Designing a nanobody against the side of a helical bundle

A helical surface poses an awkward chemical problem: most of its backbone hydrogen-bonding groups are already paired, and its side chains mix greasy with charged. A binder must cover the nonpolar parts without stranding polar groups. Our target is a four helix bundle protein from Bacteroidota, and the site combines methionines and aromatic rings with hydroxyls and charges. All structures and binding effects here are inferred by computation, not observed in experiments.

The target sequence is: MKIDRPYEQLPVWKNLMEFVKMIYMVTSTFPPDEKEGITRKLRNSVTDIPVFIASGVSSRISIDSKPFLQQASSALMQTETLLLISMHLSIIQASEFESFQNQILVLNDELQQLIIRIDRKFN

The starting nanobody sequence is: QVQLQESGGGLVQAGGSLRLSCAASEHISSNYFLGWFRQAPGKEREFVAAILLALDSTYYADSVKGRFTISRDNAKRTQYLQMSSLKPEDTAVYYCAAYNDTDSPYEPENYNYWGQGTQVTVSS

The predicted pose of the binder on its target:
């Protein structure tokens, strides 16, 4: 029986799981020479995002959640940077990058709103 | 269960054009690759083209780049393979396929759903 964790109830979580799957699907088209290069870096970076959220929201949101959510936001920006590099290397098209960037904008906004809520509640 | 049906195959002169259609029996989620493969007699099924639905990203085998274009009509649950500048080497049975996982879209063994195939014959 699967146990539902508190972080799975966050609105950002569903969007993030879909984003992670999409990064895996797109990187499956990357040149084989990048398997240990940008493919690996992208997959590591994008999977760190939900891992940091889970670490910060394991039972309930508290002041201790904030550093983990900041780490999640940092991993999201690292993912965007690696996608930008992929576009500059002609591994992905500009339209693909723009679509990912739009998704990242939404995800980052959701993370920042959680951080703001923590600041208001615990300051 | 998704069922796929190809149509539009036939005989065409070298240098000619042909459009293949692939109709799906039900809506296919945006988390799918939709692909085209082909098989000439005595050869293995080979990758031709794919589209990742969520991004409308298209991918082509080197042998068909610039000559073939994959597209879709979501309202009709149909994808198309527009083939132009056809060569005798393009003669094959063409299959459409669908797959929603994270393995490579270039390998036929990763595709879960397949059509019955449509014959394309290019005469010289």
């Amino acid at each position: 029986m699967k146990i539902d964790r508190p972080y799975e109830q966050l609105p950002v979580w569903k969007n993030l799981m879909e984003f992670v799957k999409m990064i895996y699907m797109v990187t499956s088209t990357f040149p084989p020479d990048e398997k240990e290069g940008i493919t690996r870096k992208l997959r590591n970076s994008v999977t760190d995002i939900p891992v940091f959220i889970a670490s910060g929201v394991s039972s309930r949101i508290s002041i201790d959640s904030k550093p983990f959510l900041q780490q999640a936001s940092s991993a999201l920006m690292q993912t965007e940077t690696l996608l930008l590099i992929s576009m500059h290397l002609s591994i992905i098209q500009a339209s693909e990058f723009e679509s990912f960037q739009n998704q990242i904008l939404v995800l980052n906004d959701e993370l920042q709103q959680l951080i703001i809520r923590i600041d208001r509640k615990f300051n | 269960q998704v069922q796929l049906q190809e149509s539009g195959g036939g005989l065409v002169q070298a240098g000619g054009s042909l459009r293949l259609s692939c109709a799906a029996s039900e809506h296919i989620s945006s988390n799918y690759f939709l692909g085209w493969f082909r098989q000439a007699p005595g050869k293995e099924r080979e990758f031709v083209a794919a589209i990742l639905l969520a991004l409308d990203s298209t991918y082509y085998a080197d042998s068909v780049k610039g000559r073939f274009t994959i597209s879709r009509d979501n309202a009709k649950r149909t994808q198309y393979l527009q083939m132009s500048s056809l060569k005798p080497e393009d003669t094959a049975v063409y299959y459409c396929a669908a797959y929603n996982d994270t393995d490579s879209p270039y390998e036929p063994e990763n595709y879960n759903y397949w059509g019955q195939g449509t014959q394309v014959t290019v005469s010289s």

Numbering runs sequentially along each chain, without an antibody scheme. Changes are always in the binder, and each design is built on and compared with the current lead, initially the starting nanobody.

We begin with N31L/P105E/Y106S. In CDR1, N31 grazes target M22 and M25. In CDR3, P105 rests on target S28 and T29, while Y106 packs against T29 and hydrogen-bonds to its backbone. The predicted call: far worse. No reliable pose emerges. Losing both rings over T29 may be responsible, but the changes cannot be separated.

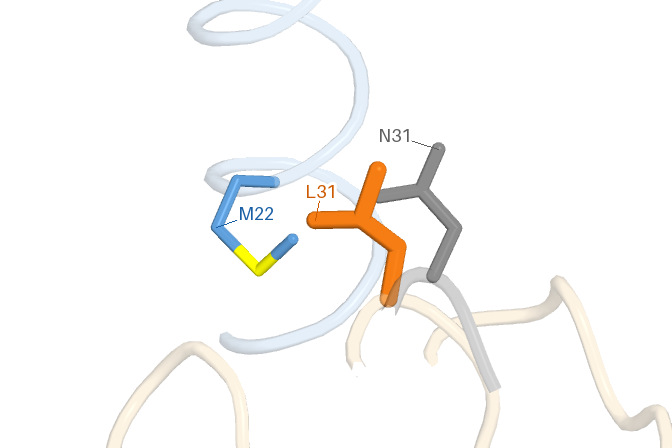
N31L laid onto the earlier pose near target M22, with the old side chain gray, the new one orange and target residues blue. In every panel, a dashed line is a polar contact in that particular model; the text goes by what most predictions agree on, which may be fewer bonds.

L52G/Y59G alters CDR2, where L52 covers target M22 and M25, and Y59 lies on target T29 and hydrogen-bonds to E96. The predicted interaction loses much of its strength, and the binder cannot be placed confidently. Glycine probably leaves the nonpolar surface uncovered and loosens the backbone.

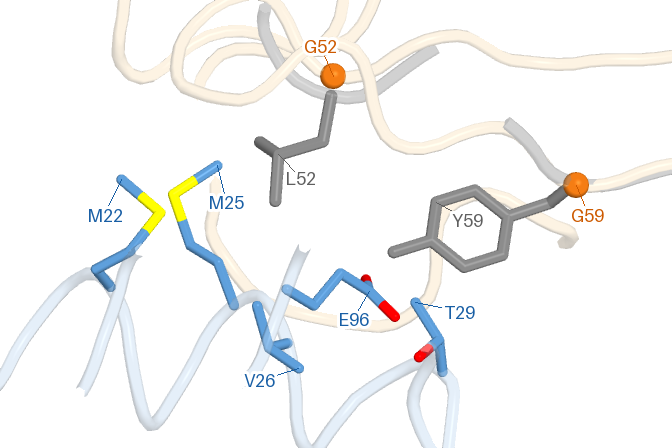
L52G/Y59G laid onto the earlier pose near target M22, M25, T29 and E96.

Y59L/T102Y/D103N replaces that same tyrosine, along with T102, which packs on target Y24, and D103, which brushes target S28. The complex is predicted to bind far less tightly, and its geometry is uncertain. Leucine cannot hydrogen-bond to E96, though the bulk added at 102 could also matter.

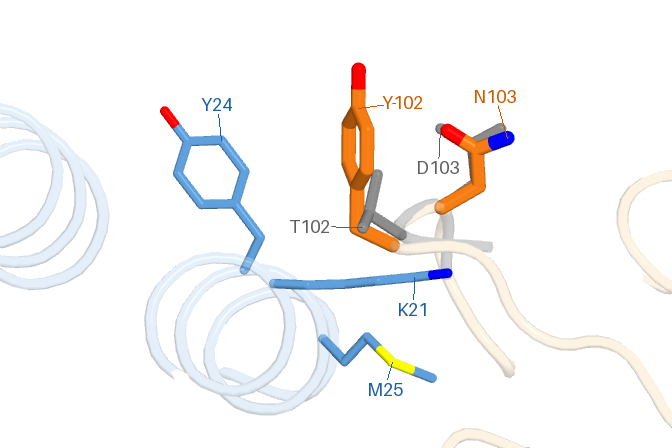
T102Y and D103N near target K21, Y24 and M25.

D103K alone reverses the charge of the residue skimming target S28. The predicted call: better. K103 hydrogen-bonds to S28 through its backbone, so the benefit may come from how the loop sits. This becomes the current lead.

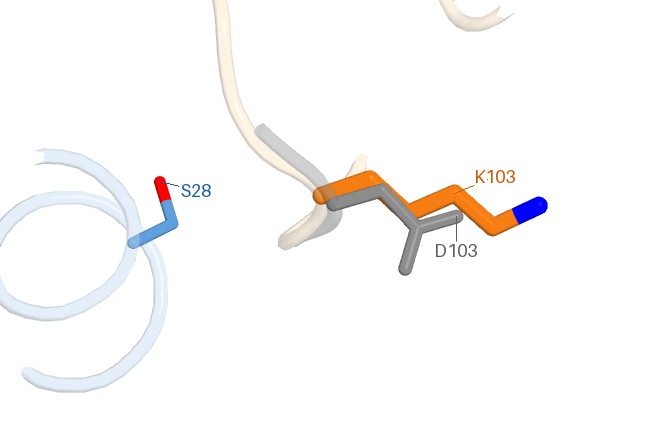
D103K beside target S28.

P105H replaces the proline resting on target T29. The modelled interaction weakens greatly, leaving no trustworthy pose. This lone change shows that the position is sensitive, perhaps because histidine offers neither proline's rigidity nor its aliphatic surface.

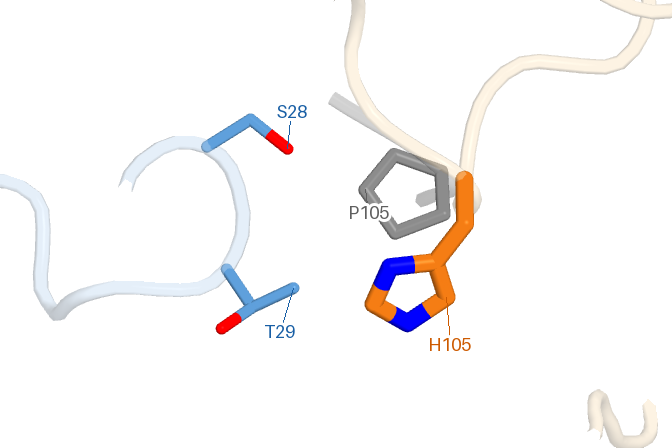
P105H beside target S28 and T29.

S104T adds a methyl group to a serine that hardly reaches target S28. The complex is expected to bind about as tightly as the current lead. T104 hydrogen-bonds to the S28 backbone, but may merely be replacing a bond to water. The lead keeps its serine.

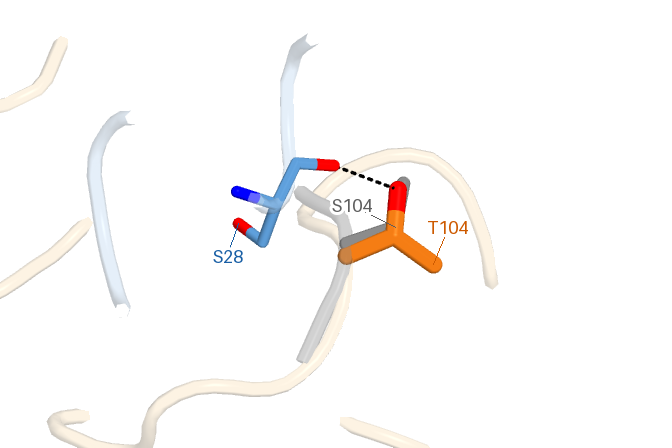
S104T beside target S28.

Y59Q/Y106S removes both tyrosines on target T29, one bonded to its backbone and the other to E96. The predicted call: far worse. No convincing pose is found. The replacements can still hydrogen-bond, which suggests that polarity alone cannot supply the rings' reach and packing.

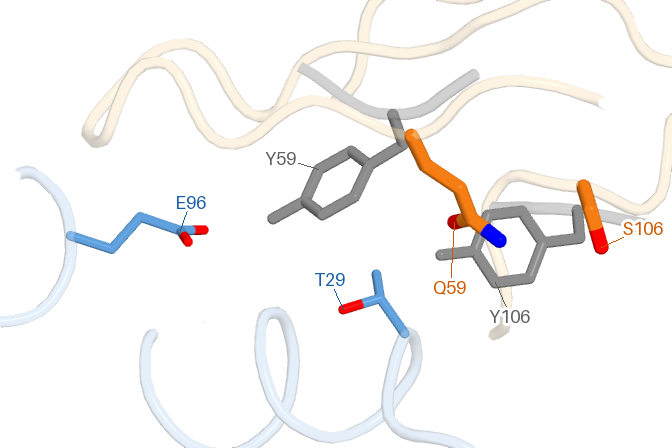
Y59Q/Y106S near target T29 and E96.

L52R/N100P changes the leucine on target M22 and M25, and an asparagine now just brushing target K21. The predicted interaction is much weaker, with no settled pose. Arginine brings charge to a greasy patch and proline may distort CDR3; either could explain it.

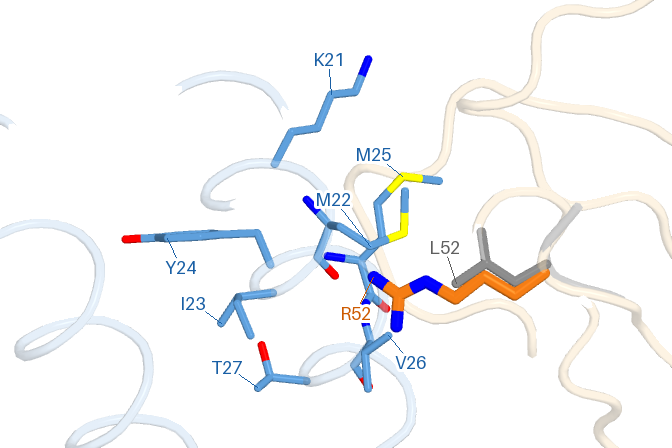
L52R laid onto the earlier pose near target residues K21 through T27.

S29D/Y59R changes a CDR1 serine with no steady target contact, and the tyrosine bridging target T29 and E96. The complex is predicted to bind more tightly. D29 makes no lasting contact either, but R59 packs on T29, hydrogen-bonds to it and forms a salt bridge with E96. Arginine seems to preserve tyrosine's reach while adding a complementary charge. Both changes carry forward.

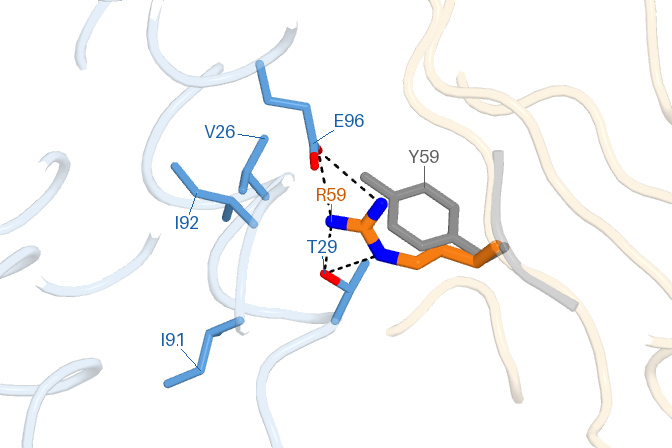
Y59R near target T29, I91, I92 and E96.

Next is N31D/D101N/T102I. N31 lightly touches target E18, K21, M22 and M25, D101 grazes M25, and T102 sits on Y24. The predicted call: better. D31 packs against K21 and forms a salt bridge with it, while N101 and I102 keep their predecessors' contacts. The ion pair is a plausible but untested cause. All three enter the current lead.

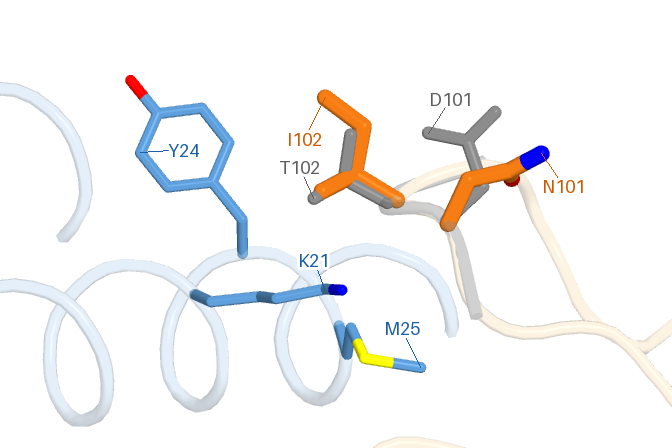
T102I and D101N near target K21, Y24 and M25.

In L52Q/S57G/N100S/S104T, L52 starts on the target methionines, S57 bonded to E96, N100 bonded through its backbone to K21, and S104 barely at S28. The interaction is predicted to lose strength. S100 bonds to K21 and T104 to the S28 backbone, but Q52 and G57 scarcely touch the target. The CDR2 losses probably outweigh any gain.

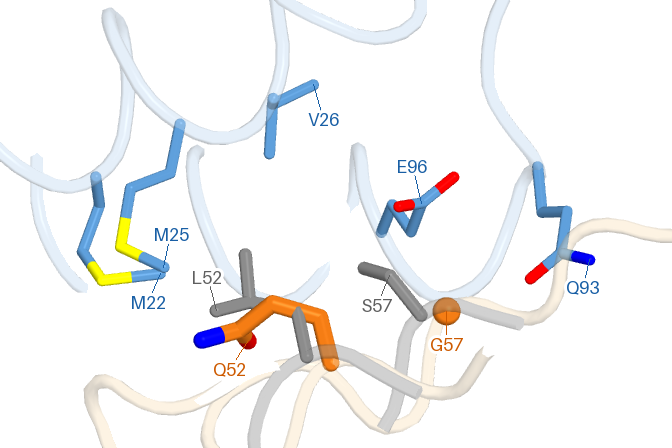
L52Q and S57G near target M22, M25, Q93 and E96.

R59Y restores tyrosine where arginine engages target T29 and E96. The complex is predicted to bind less tightly. Y59 still packs on T29 and bonds to E96, and binder L55 gains contact with M22, but the salt bridge and the hydrogen bond to T29 disappear. This isolated reversal supports crediting arginine for the earlier gain, so it stays.

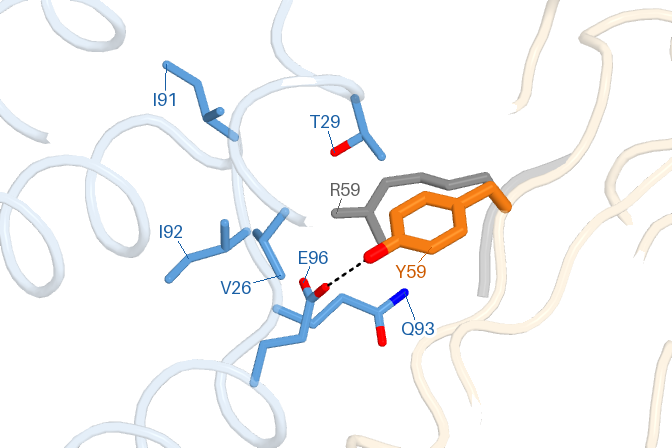
R59Y near target T29, I91, I92 and E96.

In D31F/Y99L/I102T/P105I, D31 is paired with target K21, Y99 has no steady contact, I102 lies on Y24 and P105 on T29. The predicted call: better. F31 and L99 make no consistent contact, and both the K21 salt bridge and the bond from binder N100 to K21 vanish. However, T102 packs on Y24 and M25 and makes backbone hydrogen bonds with S28 and R43. I105 covers S28 and T29 and bonds to S28, backbone to backbone, using an amide hydrogen that proline lacks. Binder Y32, F33 and L52 gain packing on M25, S28 and V26, respectively. The interface appears to reseat, though no single change can take the credit. This is now the current lead.

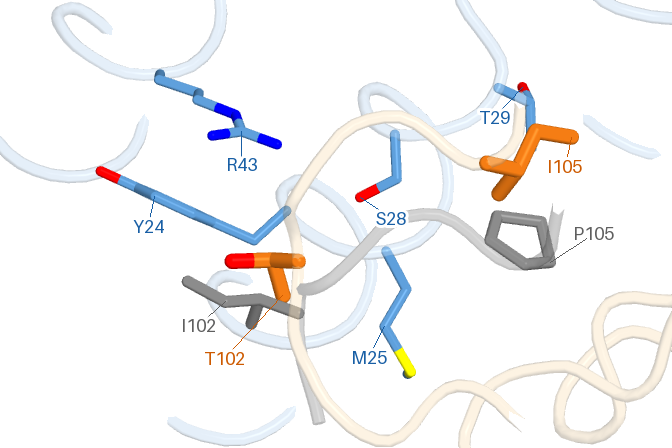
I102T and P105I near target Y24, M25, S28, T29 and R43.

Y32N/S57L/I105F/Y106F changes Y32 on target K21 and M25, S57 at E96, I105 on S28 and T29, and Y106 on T29 and P32. The modelled interaction weakens sharply. N32 loses K21, L57 cannot bond to E96, F105 stops packing on S28, and F106 retains only P32. Binder L52 also leaves V26, while T58 and R59 lose hydrogen bonds to Q93 and T29. The damage looks widely shared.

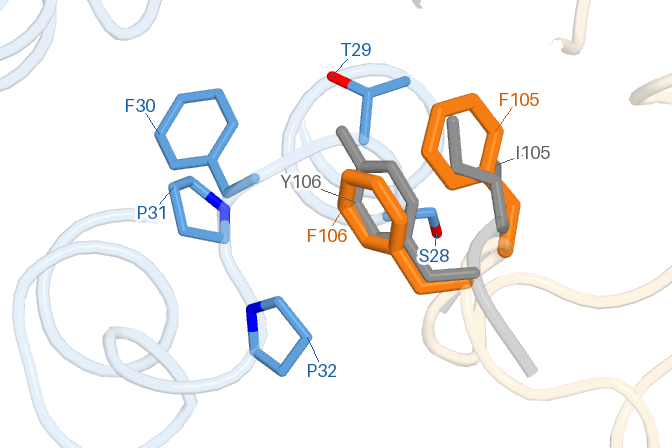
Y106F and I105F near target S28, T29 and P32.

Y32F/F33K/K103R alters Y32 on target K21 and M25, F33 across M25, S28 and T29, and K103, bonded to S28. The complex is predicted to bind less tightly. F32 loses steady contact, K33 keeps only M25, and both R103 and binder T102 lose their S28 bonds. Binder F31 moves onto K21 and M25, and L52 trades V26 for T29, apparently without making up for the lost ring at 33 and the lost bonds.

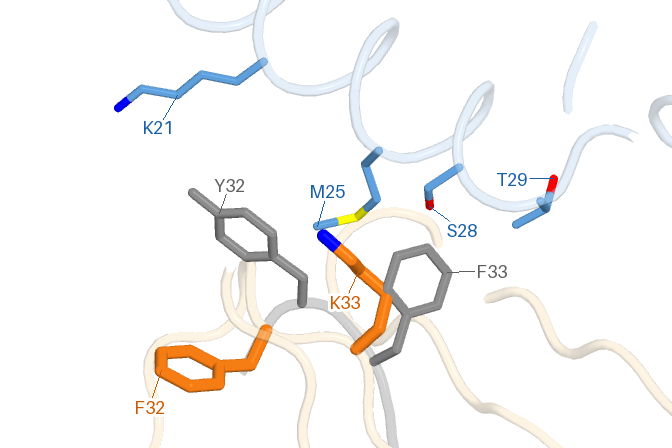
F33K and Y32F near target K21, M25, S28 and T29.

A54S/S57Y changes the alanine on target M22 and the serine bonded to E96. The predicted call: about the same. Y57 packs on V26, E96 and F100 without that bond, and S54 only brushes M25. Binder L55 loses F100, and T58 its bond to Q93. Gains and losses seem to cancel, and the current lead stands.

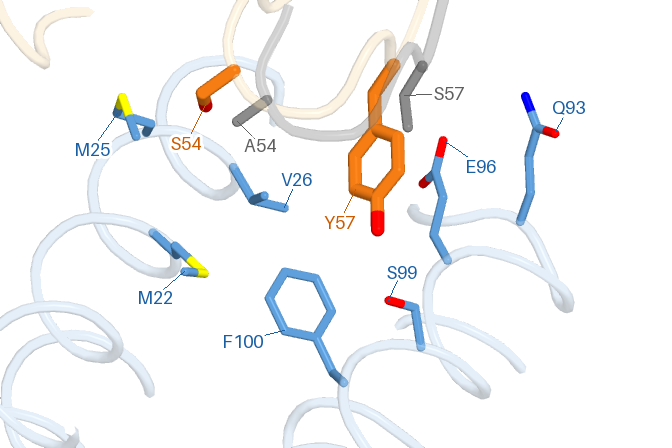
S57Y and A54S near target M22, M25, V26, E96 and F100.

T102L/I105V/Y106F changes T102, which engages target Y24, M25, S28 and R43, and I105 and Y106, which flank T29. The predicted interaction loses much of its strength. Packing partners remain, but L102 loses the R43 bond and F106 cannot bond to the T29 backbone. Two missing hydroxyls are plausible culprits, although the smaller V105 may contribute.

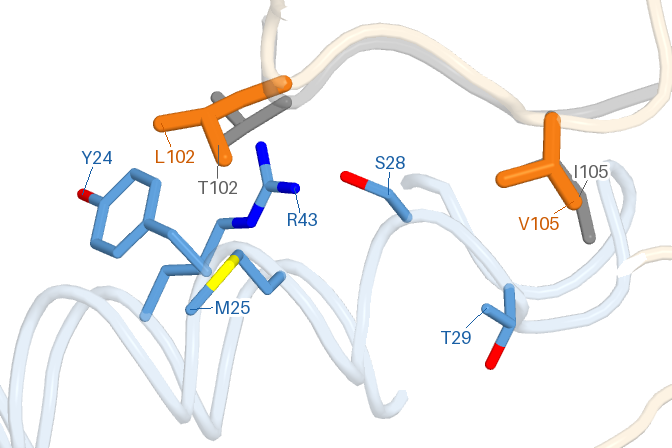
T102L and I105V near target Y24, M25, S28, T29 and R43.

The best design overall carries S29D/N31F/Y59R/Y99L/D101N/D103K/P105I, with threonine restored at 102. It has a confidently modelled interface and is predicted to bind far better than the start.

Its sequence is: QVQLQESGGGLVQAGGSLRLSCAASEHIDSFYFLGWFRQAPGKEREFVAAILLALDSTRYADSVKGRFTISRDNAKRTQYLQMSSLKPEDTAVYYCAALNNTKSIYEPENYNYWGQGTQVTVSS

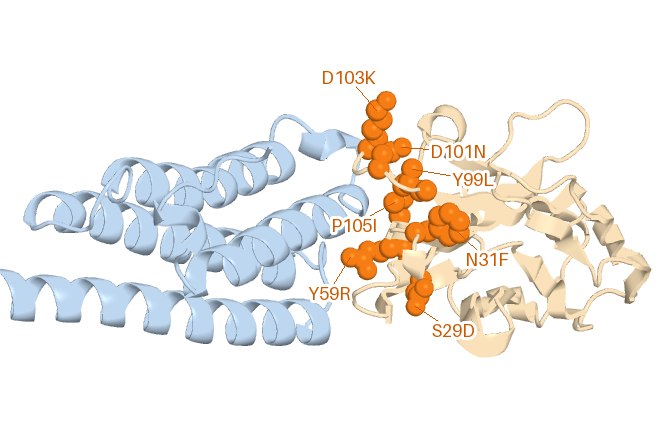
The final complex, with the target pale blue, the binder pale orange and side chains that differ from the start as orange spheres.

The predictions favor nonpolar cover for target M22, M25, V26 and F100, supplied by binder Y32, F33, L52, A54 and L55. Beside this patch, they favor arginine at binder 59, long enough to lie on T29 and charged to pair with E96. Serine at 57 also bonds to E96, although tyrosine is tolerated alongside A54S.

In CDR3, they favor hydrogen bonds around target S28 and T29: threonine at 102, lysine over aspartate at 103, isoleucine with its free backbone amide at 105, and tyrosine with its hydroxyl at 106. A salt bridge to target K21 appears dispensable.

The predictions disfavor histidine at 105 and, on evidence from combined changes only, glycine or polar residues at 52, lysine at 33, glycine, leucine or glutamine at 59, and any loss of Y106.